# A nanobody against a MoaD/ThiS family protein

The target was a MoaD/ThiS family protein from Gammaproteobacteria, a family known for small sulfur carriers with a ubiquitin-like fold.

Target sequence: MIPRPVEITVKLFATLRDFLPEDAKFHAFKVEVSADDSPQEVLDRFNVPRAMSHLVLLNGVYLSLTEREKALFRDGDTLSVWPPVAGG

Starting nanobody (VHH): QVQLVESGGSLVQPGGSLRLSCAASGRTSNLSIMGWFRQAPGKEREFVAAIRRKSGSTNYADSAKGRFTLSRDNTKNTVYLQMNSLKPDDTAVYYCAALDFTKRGGTYTVDRYWGQGTQVTVSS

Computed backbone of the complex, before any changes:
């Protein structure tokens, strides 16, 4: 049982598509997480390497490294992640 | 429940090669992604490589690119990490990881499983 469950959409772009479930469409999937989870904890759970989490957006808003460690999720949120591009 | 068992860790000289294996057993039908992490003494566990079960597509950390090759044998629920051109910096406990994606009503739950680890030591 997930305590205080919320449903979020996770989007993993570019080379991060390799961490999506097999039937995910348009770089996205819906997942049940706890409202007490941080974005960083959720990305770690999906085995997304921290070095590949260059841009992390919650509902289109950039999350700093400190903000990624905070419990920020509400039901219906979208978490979007982009890897480093050239030079990263 | 899924169990992961690693094997193949050893002491090797710099420039040498090793092949690690990770066999999955139990309720493996929903395993989607398998891969390897490693943890050197005093460091956090870091991603090495992952392979998608169905497509076979791979992803490698920068430290592994060009030297490590991840492959799978779906009939044995096993992944293999071929490590070439090993360096002292590759010394670590290597952990197999697997992700189980279970979908209910259009929404996933995700479980992650870890093996016990296998020691790789690169030293003269």
């Amino acid at each position: 049982m997930i305590p205080r469950p919320v449903e979020i959409t996770v989007k993993l772009f570019a080379t991060l598509r390799d961490f999506l479930p097999e039937d995910a469409k348009f770089h996205a999937f819906k997942v049940e997480v706890s409202a007490d989870d941080s974005p960083q904890e959720v990305l770690d759970r999906f085995n997304v390497p921290r070095a590949m989490s260059h841009l992390v957006l919650l509902n289109g808003v950039y999350l700093s490294l400190t903000e990624r460690e905070k419990a920020l999720f509400r039901d219906g949120d979208t978490l979007s992640v982009w890897p480093p591009v050239a030079g990263g | 429940q899924v169990q992961l068992v690693e094997s193949g860790g050893s002491l090797v000289q710099p420039g040498g090669s090793l092949r690690l294996s990770c066999a999955a057993s139990g309720r493996t039908s929903n395993l989607s992604i398998m891969g390897w992490f490693r943890q050197a003494p005093g460091k956090e566990r870091e991603f090495v490589a992952a392979i998608r079960r169905k497509s076979g597509s791979t992803n490698y950390a920068d430290s592994a690119k060009g030297r490590f090759t991840l492959s799978r044998d779906n009939t044995k629920n096993t992944v293999y990490l071929q490590m070439n051109s090993l360096k002292p910096d590759d010394t670590a406990v290597y952990y197999c990881a697997a992700l189980d994606f279970t979908k209910r009503g259009g929404t996933y739950t995700v479980d992650r499983y870890w093996g016990q680890g296998t020691q790789v030591t690169v030293s003269s």

The site comprised a helix and loop from Thr15 to Asp23, strand residues including Glu7 and Phe29 to Glu32, and a second helix and loop around Asp44 to Pro49. It mixed acidic side chains with aromatic rings and prolines.

All structures and binding effects described here were computed, and none was tested experimentally. A script chose the swaps, making each variant from the current lead, the best design up to that point. Numbering is sequential along each chain and follows no antibody scheme.

## The three binding loops

When K54W and S57R were applied in CDR2, predicted binding weakened. A flexible cation became a bulky aromatic, and a small hydroxyl side chain became a long cation. Neither the start nor the variant could be placed reliably on the target, so no contact explained the loss.

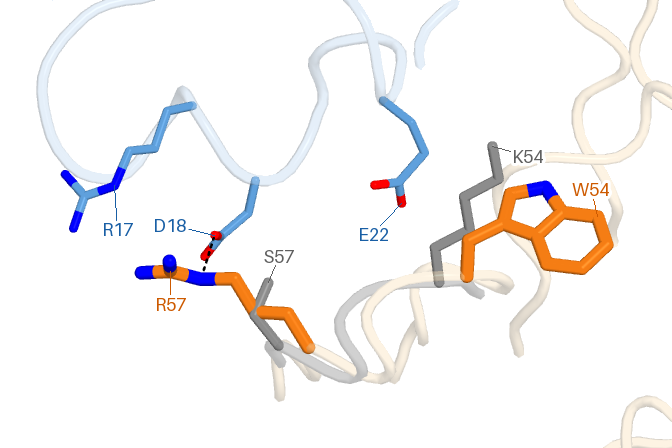
K54W and S57R are shown near target Arg17, Asp18 and Glu22, with old side chains gray, new ones orange and target residues blue. Dashes in these pictures mark polar contacts in a single prediction; the description keeps to bonds found in a majority of the models.

With I33L in CDR1, the binder was predicted to bind about as tightly as before. The swap moved a branch point while keeping size and hydrophobicity. The pose remained uncertain, and the start stayed the current lead.

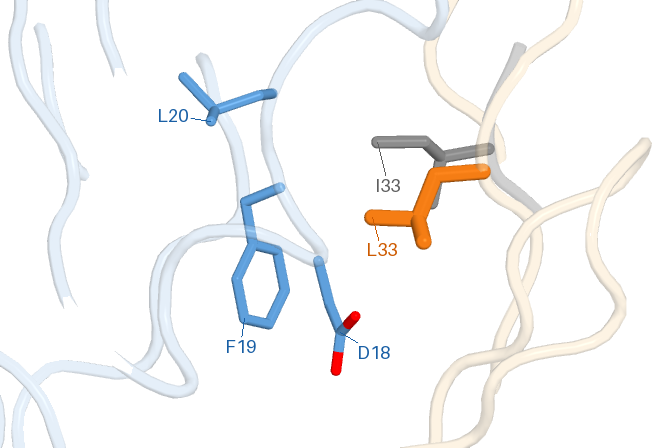
I33L is shown with target Asp18, Phe19 and Leu20.

In the I33V and R52S variant, the modeled interaction was weakened. Both side chains shrank and CDR2 lost a positive charge, but there was no dependable pose to interpret.

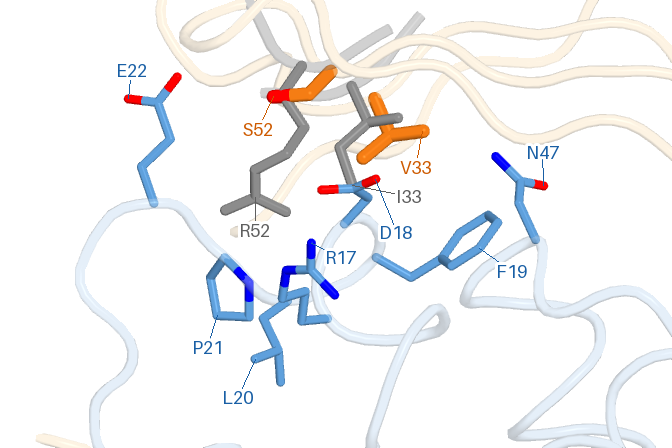
R52S and I33V are shown with target Arg17 through Glu22 and Asn47.

Next came R52I with the CDR3 swaps Y108S and T109H: predicted binding worsened. The binder gave up a charge and a phenol ring and gained an imidazole. Its placement was again unresolved, leaving the cause open.

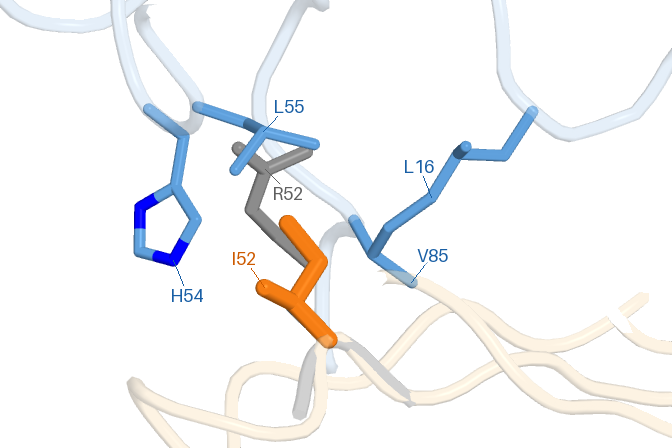
R52I is shown near target Leu16, His54, Leu55 and Val85, with the old binder laid onto the new pose.

The prediction for S55T, K103Y and T107Y placed the variant below the current lead. An extra methyl in CDR2 and two more aromatic rings in CDR3 brought no settled binding mode.

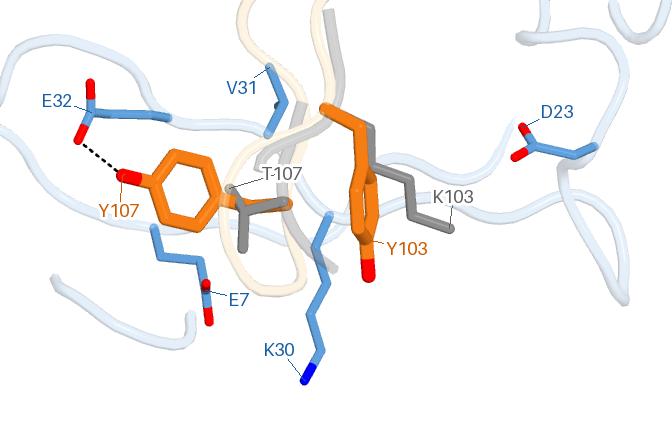
T107Y and K103Y are shown with target Glu7, Asp23 and Lys30 through Glu32.

Set against the current lead, the R52N, L99V and Y108L variant was predicted to bind more weakly. All three side chains became smaller, and the contacts were too uncertain to say which mattered.

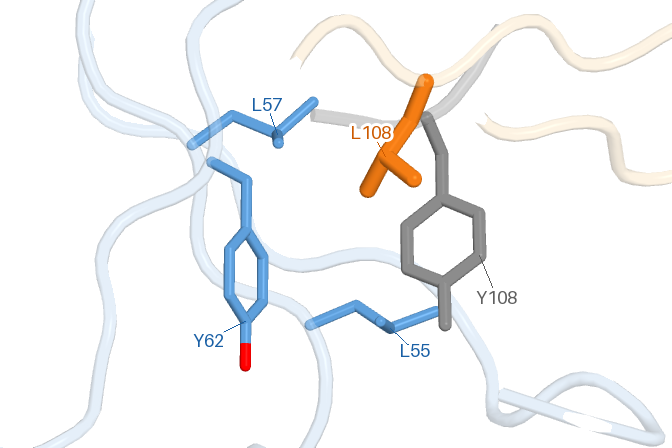
Y108L is shown near target Leu55, Leu57 and Tyr62, with the old binder laid onto the new pose.

## CDR3 and the target's aromatic residues

When D100S and D111S were applied, predicted binding strengthened, and this variant became the current lead. The binder now took a credible pose, although neither serine made a lasting target contact. Removing two negative charges may have eased repulsion from the acidic site or altered the shape of CDR3. Neither swap was tested alone.

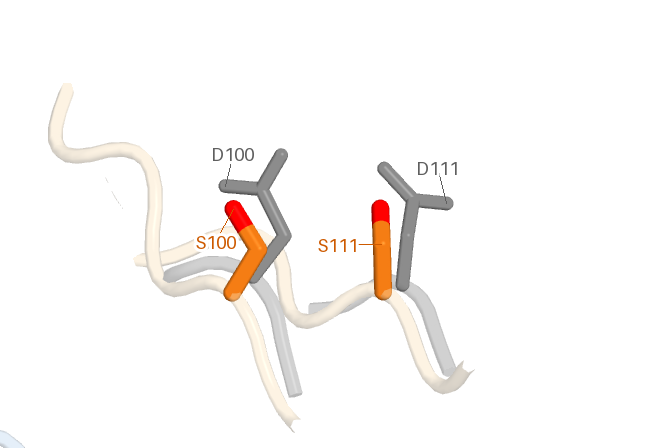
D100S and D111S are shown with no target residue close enough to be drawn.

With L99W and Y108L, the modeled binder appeared to bind far less tightly. In the current lead, Leu99 rested against target Phe46 and Asn47. Binder Tyr108 lay against target Pro21 and Phe29, hydrogen-bonded to Asp23, and paired its backbone with those of Lys30 and Glu32. The variant had no reliable pose. Tryptophan may have been too large, while leucine offered neither the ring nor the hydroxyl of tyrosine.

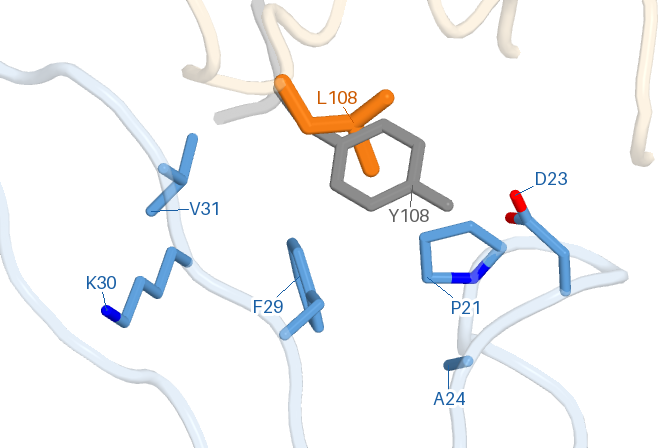
Y108L is laid onto the earlier design's pose, near target Pro21, Asp23, Phe29 and Lys30.

In the S55R, Y108K and V110E variant, the computed interaction was greatly weakened. Binder Ser55 had only grazed target Glu22, whereas binder Tyr108 and Val110 had covered target Phe29 and Phe46, respectively. Burying charges against nonpolar surface is costly, which may explain why the pose became uncertain.

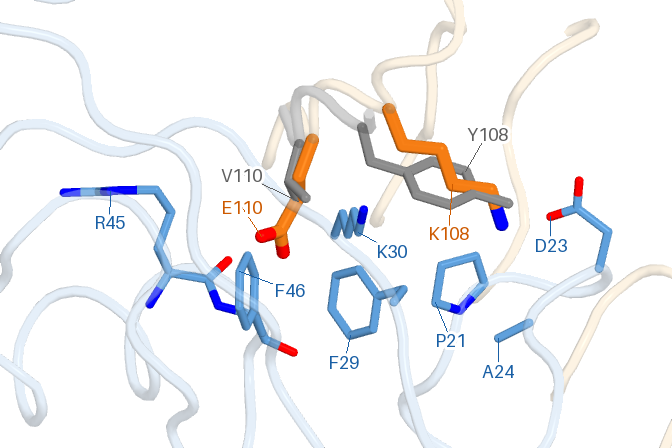
Y108K and V110E are laid onto the earlier design's pose, near target Pro21, Asp23, Phe29, Arg45 and Phe46.

## Around the target's Arg17 to Glu22 segment

For R52M, K54H and Y108F together, predicted binding worsened sharply. Binder Arg52 had hydrogen-bonded to the target backbone at Arg17, Asp18, Leu20 and Pro21 and formed a salt bridge with Glu22, against which binder Lys54 also lay. Methionine's side chain could supply none of those bonds, histidine is mostly neutral, and phenylalanine lacked a hydroxyl for target Asp23. Any of these changes could have cost the variant its defined pose.

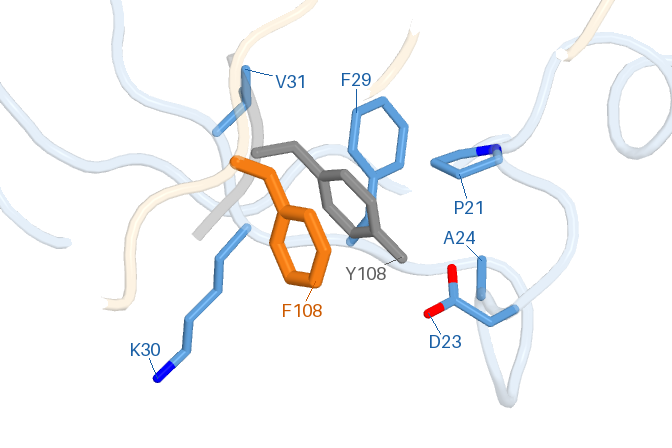
Y108F is laid onto the earlier design's pose, near target Pro21, Asp23, Phe29 and Val31.

Modeling of N30G, S57I and G106D put the variant below the current lead, with no trustworthy placement. Binder Asn30 had made no persistent contact, while Ser57 and Gly106 had merely brushed target Asp18 and Lys30, respectively. Such light contacts explained little. Adding one glycine and removing another may have changed the loops' preferred shapes.

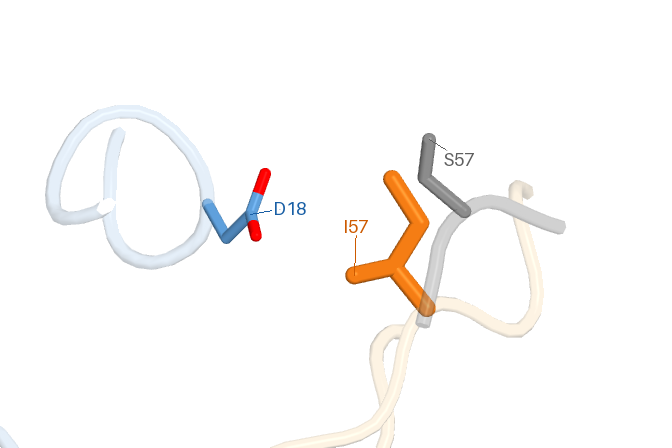
S57I is shown beside target Asp18.

Compared with the current lead, the I33L, R52K and S100D variant was predicted to bind far more tightly, and it took over as lead. Leu33 lay against target Phe19, as isoleucine had. Lys52 kept hydrogen bonds to the target backbone at Arg17 and Leu20 and rested against Asp18 and Glu22, but lacked arginine's other backbone bonds and its salt bridge. Binder Ser55 gained a backbone hydrogen bond to target Glu22, and the restored Asp100 made no lasting contact.

These contacts did not readily explain so large a gain. The smaller lysine may have let CDR2 settle better, but it was not isolated, and I33L had been neutral only in the starting background. The return of Asp100 showed that serine there was dispensable in this combination; D111S was retained.

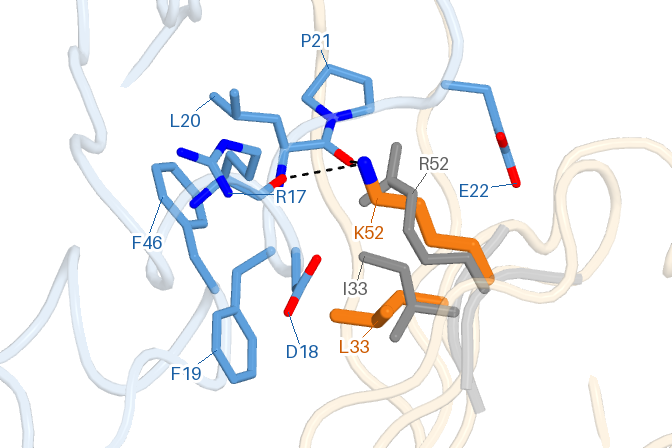
R52K and I33L are shown with target Arg17 through Glu22 and Phe46.

When S57D and F101W were applied, expected binding weakened greatly and the pose became unreliable. Binder Ser57 had lightly touched target Asp18, so aspartate may have introduced repulsion. Binder Phe101 had fitted against target Pro21 and Phe29, where the larger tryptophan may have lacked room.

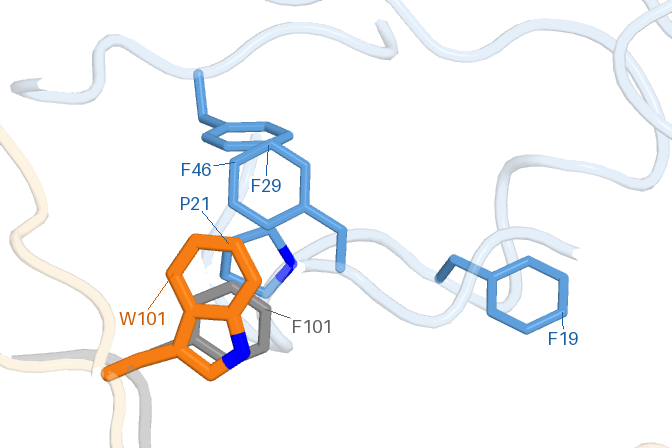
F101W is shown with target Phe19, Pro21, Phe29 and Phe46.

With S32G, the binder appeared in the model to bind more tightly, and the swap was carried forward. Ser32 had skimmed target Pro21 and Glu22, while glycine skimmed only Glu22. Elsewhere, binder Thr107 gained packing against target Lys30, and binder Phe101 lost its contact with target Phe29. The benefit was probably indirect, perhaps because glycine gave the loops room to adjust.

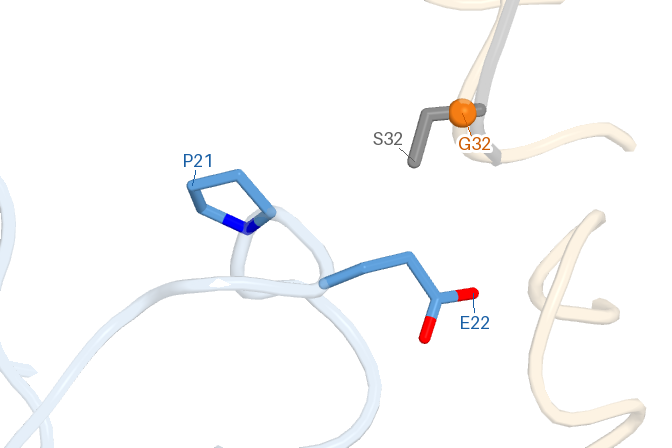
S32G is shown with target Pro21 and Glu22.

## The target's helices and the surface around Pro21

In the N59Y and R112Y variant, the predicted interaction was much weakened, and no clear pose remained. Binder Asn59 had hydrogen-bonded to target Asp18 and nestled against Asp18 and Phe19. Binder Arg112 had bonded to the backbone of target Asp44 and lain along Arg45. Rigid tyrosine rings may have been unable to reproduce either geometry, though the two effects could not be separated.

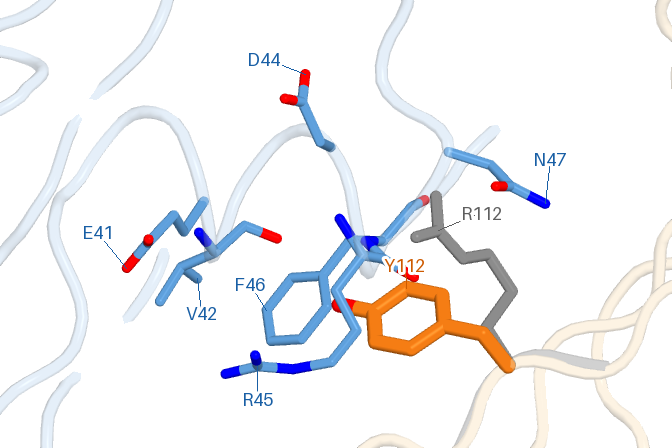
R112Y is laid onto the earlier design's pose, near target Asp44, Arg45, Phe46 and Asn47.

For F101L alone, computed binding worsened greatly. Phenylalanine had rested on target Pro21, whereas leucine met target Phe46. Three other contacts disappeared: binder Leu33 with target Phe19, binder Phe47 with target Pro49, and the bond from binder Lys52 to the backbone of target Arg17. A new backbone bond from binder Arg53 to target Glu22 and packing of binder Val110 against target Arg45 did not compensate. The ring therefore seemed to help position the wider interface.

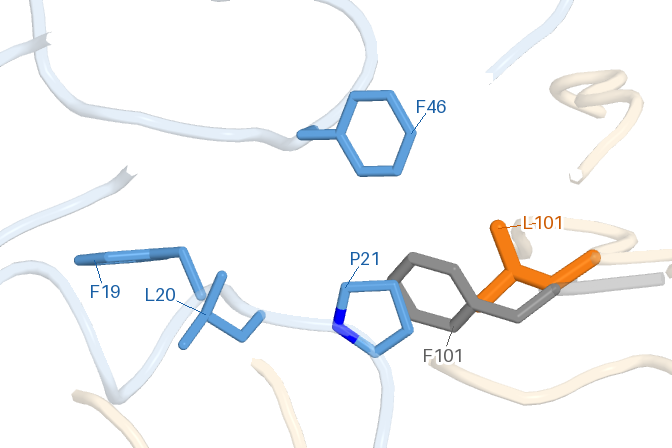
F101L is shown with target Phe19, Leu20, Pro21 and Phe46.

The prediction for Y108K placed it far below the current lead. Tyr108 had contacted target Pro21, Phe29 and Val31, bonded to Asp23, and paired with the backbone of Lys30 and Glu32. Lysine could in principle have kept the backbone bonds and attracted Asp23, yet no dependable pose emerged. This single swap suggested that the ring's packing helped hold CDR3 against the strand.

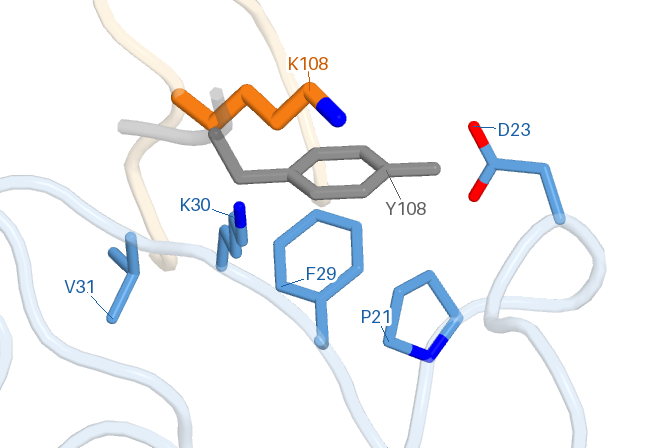
Y108K is shown with target Pro21, Asp23, Phe29, Lys30 and Val31.

## The whole interface

The best design was the lead established by S32G, differing from the start by S32G, I33L, R52K and D111S. It was predicted to bind far better than the start, with a confidently modeled interface.

Final sequence: QVQLVESGGSLVQPGGSLRLSCAASGRTSNLGLMGWFRQAPGKEREFVAAIKRKSGSTNYADSAKGRFTLSRDNTKNTVYLQMNSLKPDDTAVYYCAALDFTKRGGTYTVSRYWGQGTQVTVSS

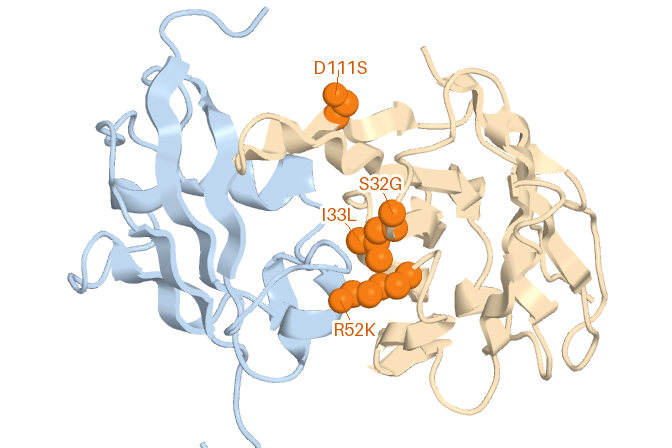
The final complex is shown with the target pale blue, the binder pale orange and the side chains that differ from the start as orange spheres.

The predictions favored a closely fitted hydrophobic center. The clearest evidence was for binder Phe101 against target Pro21 and binder Tyr108 along the target strand, since a single swap at either was very costly. Around them, binder Leu33 and framework Phe47 covered target Phe19, binder Leu99 and Val110 covered target Phe46, and framework Phe37 met target Asn47.

At the polar edges, the predictions favored hydrogen-bond donors and positive charges. Binder Lys52 and Arg112 reached the target backbone, while binder Asn59 engaged target Asp18, binder Lys54 and Ser55 engaged target Glu22, and binder Lys103 formed a salt bridge with target Asp23. Glycine was preferred to serine at binder position 32, and uncharged Ser111 was retained, although its own contribution was never isolated.

The predictions disfavored leucine at binder position 101 and lysine at 108. Less certainly, because the swaps came in groups, they also argued against losing the positive charge at 52, placing acids at 57 or 110, and introducing tryptophan at 99 or 101 or tyrosine at 59 or 112.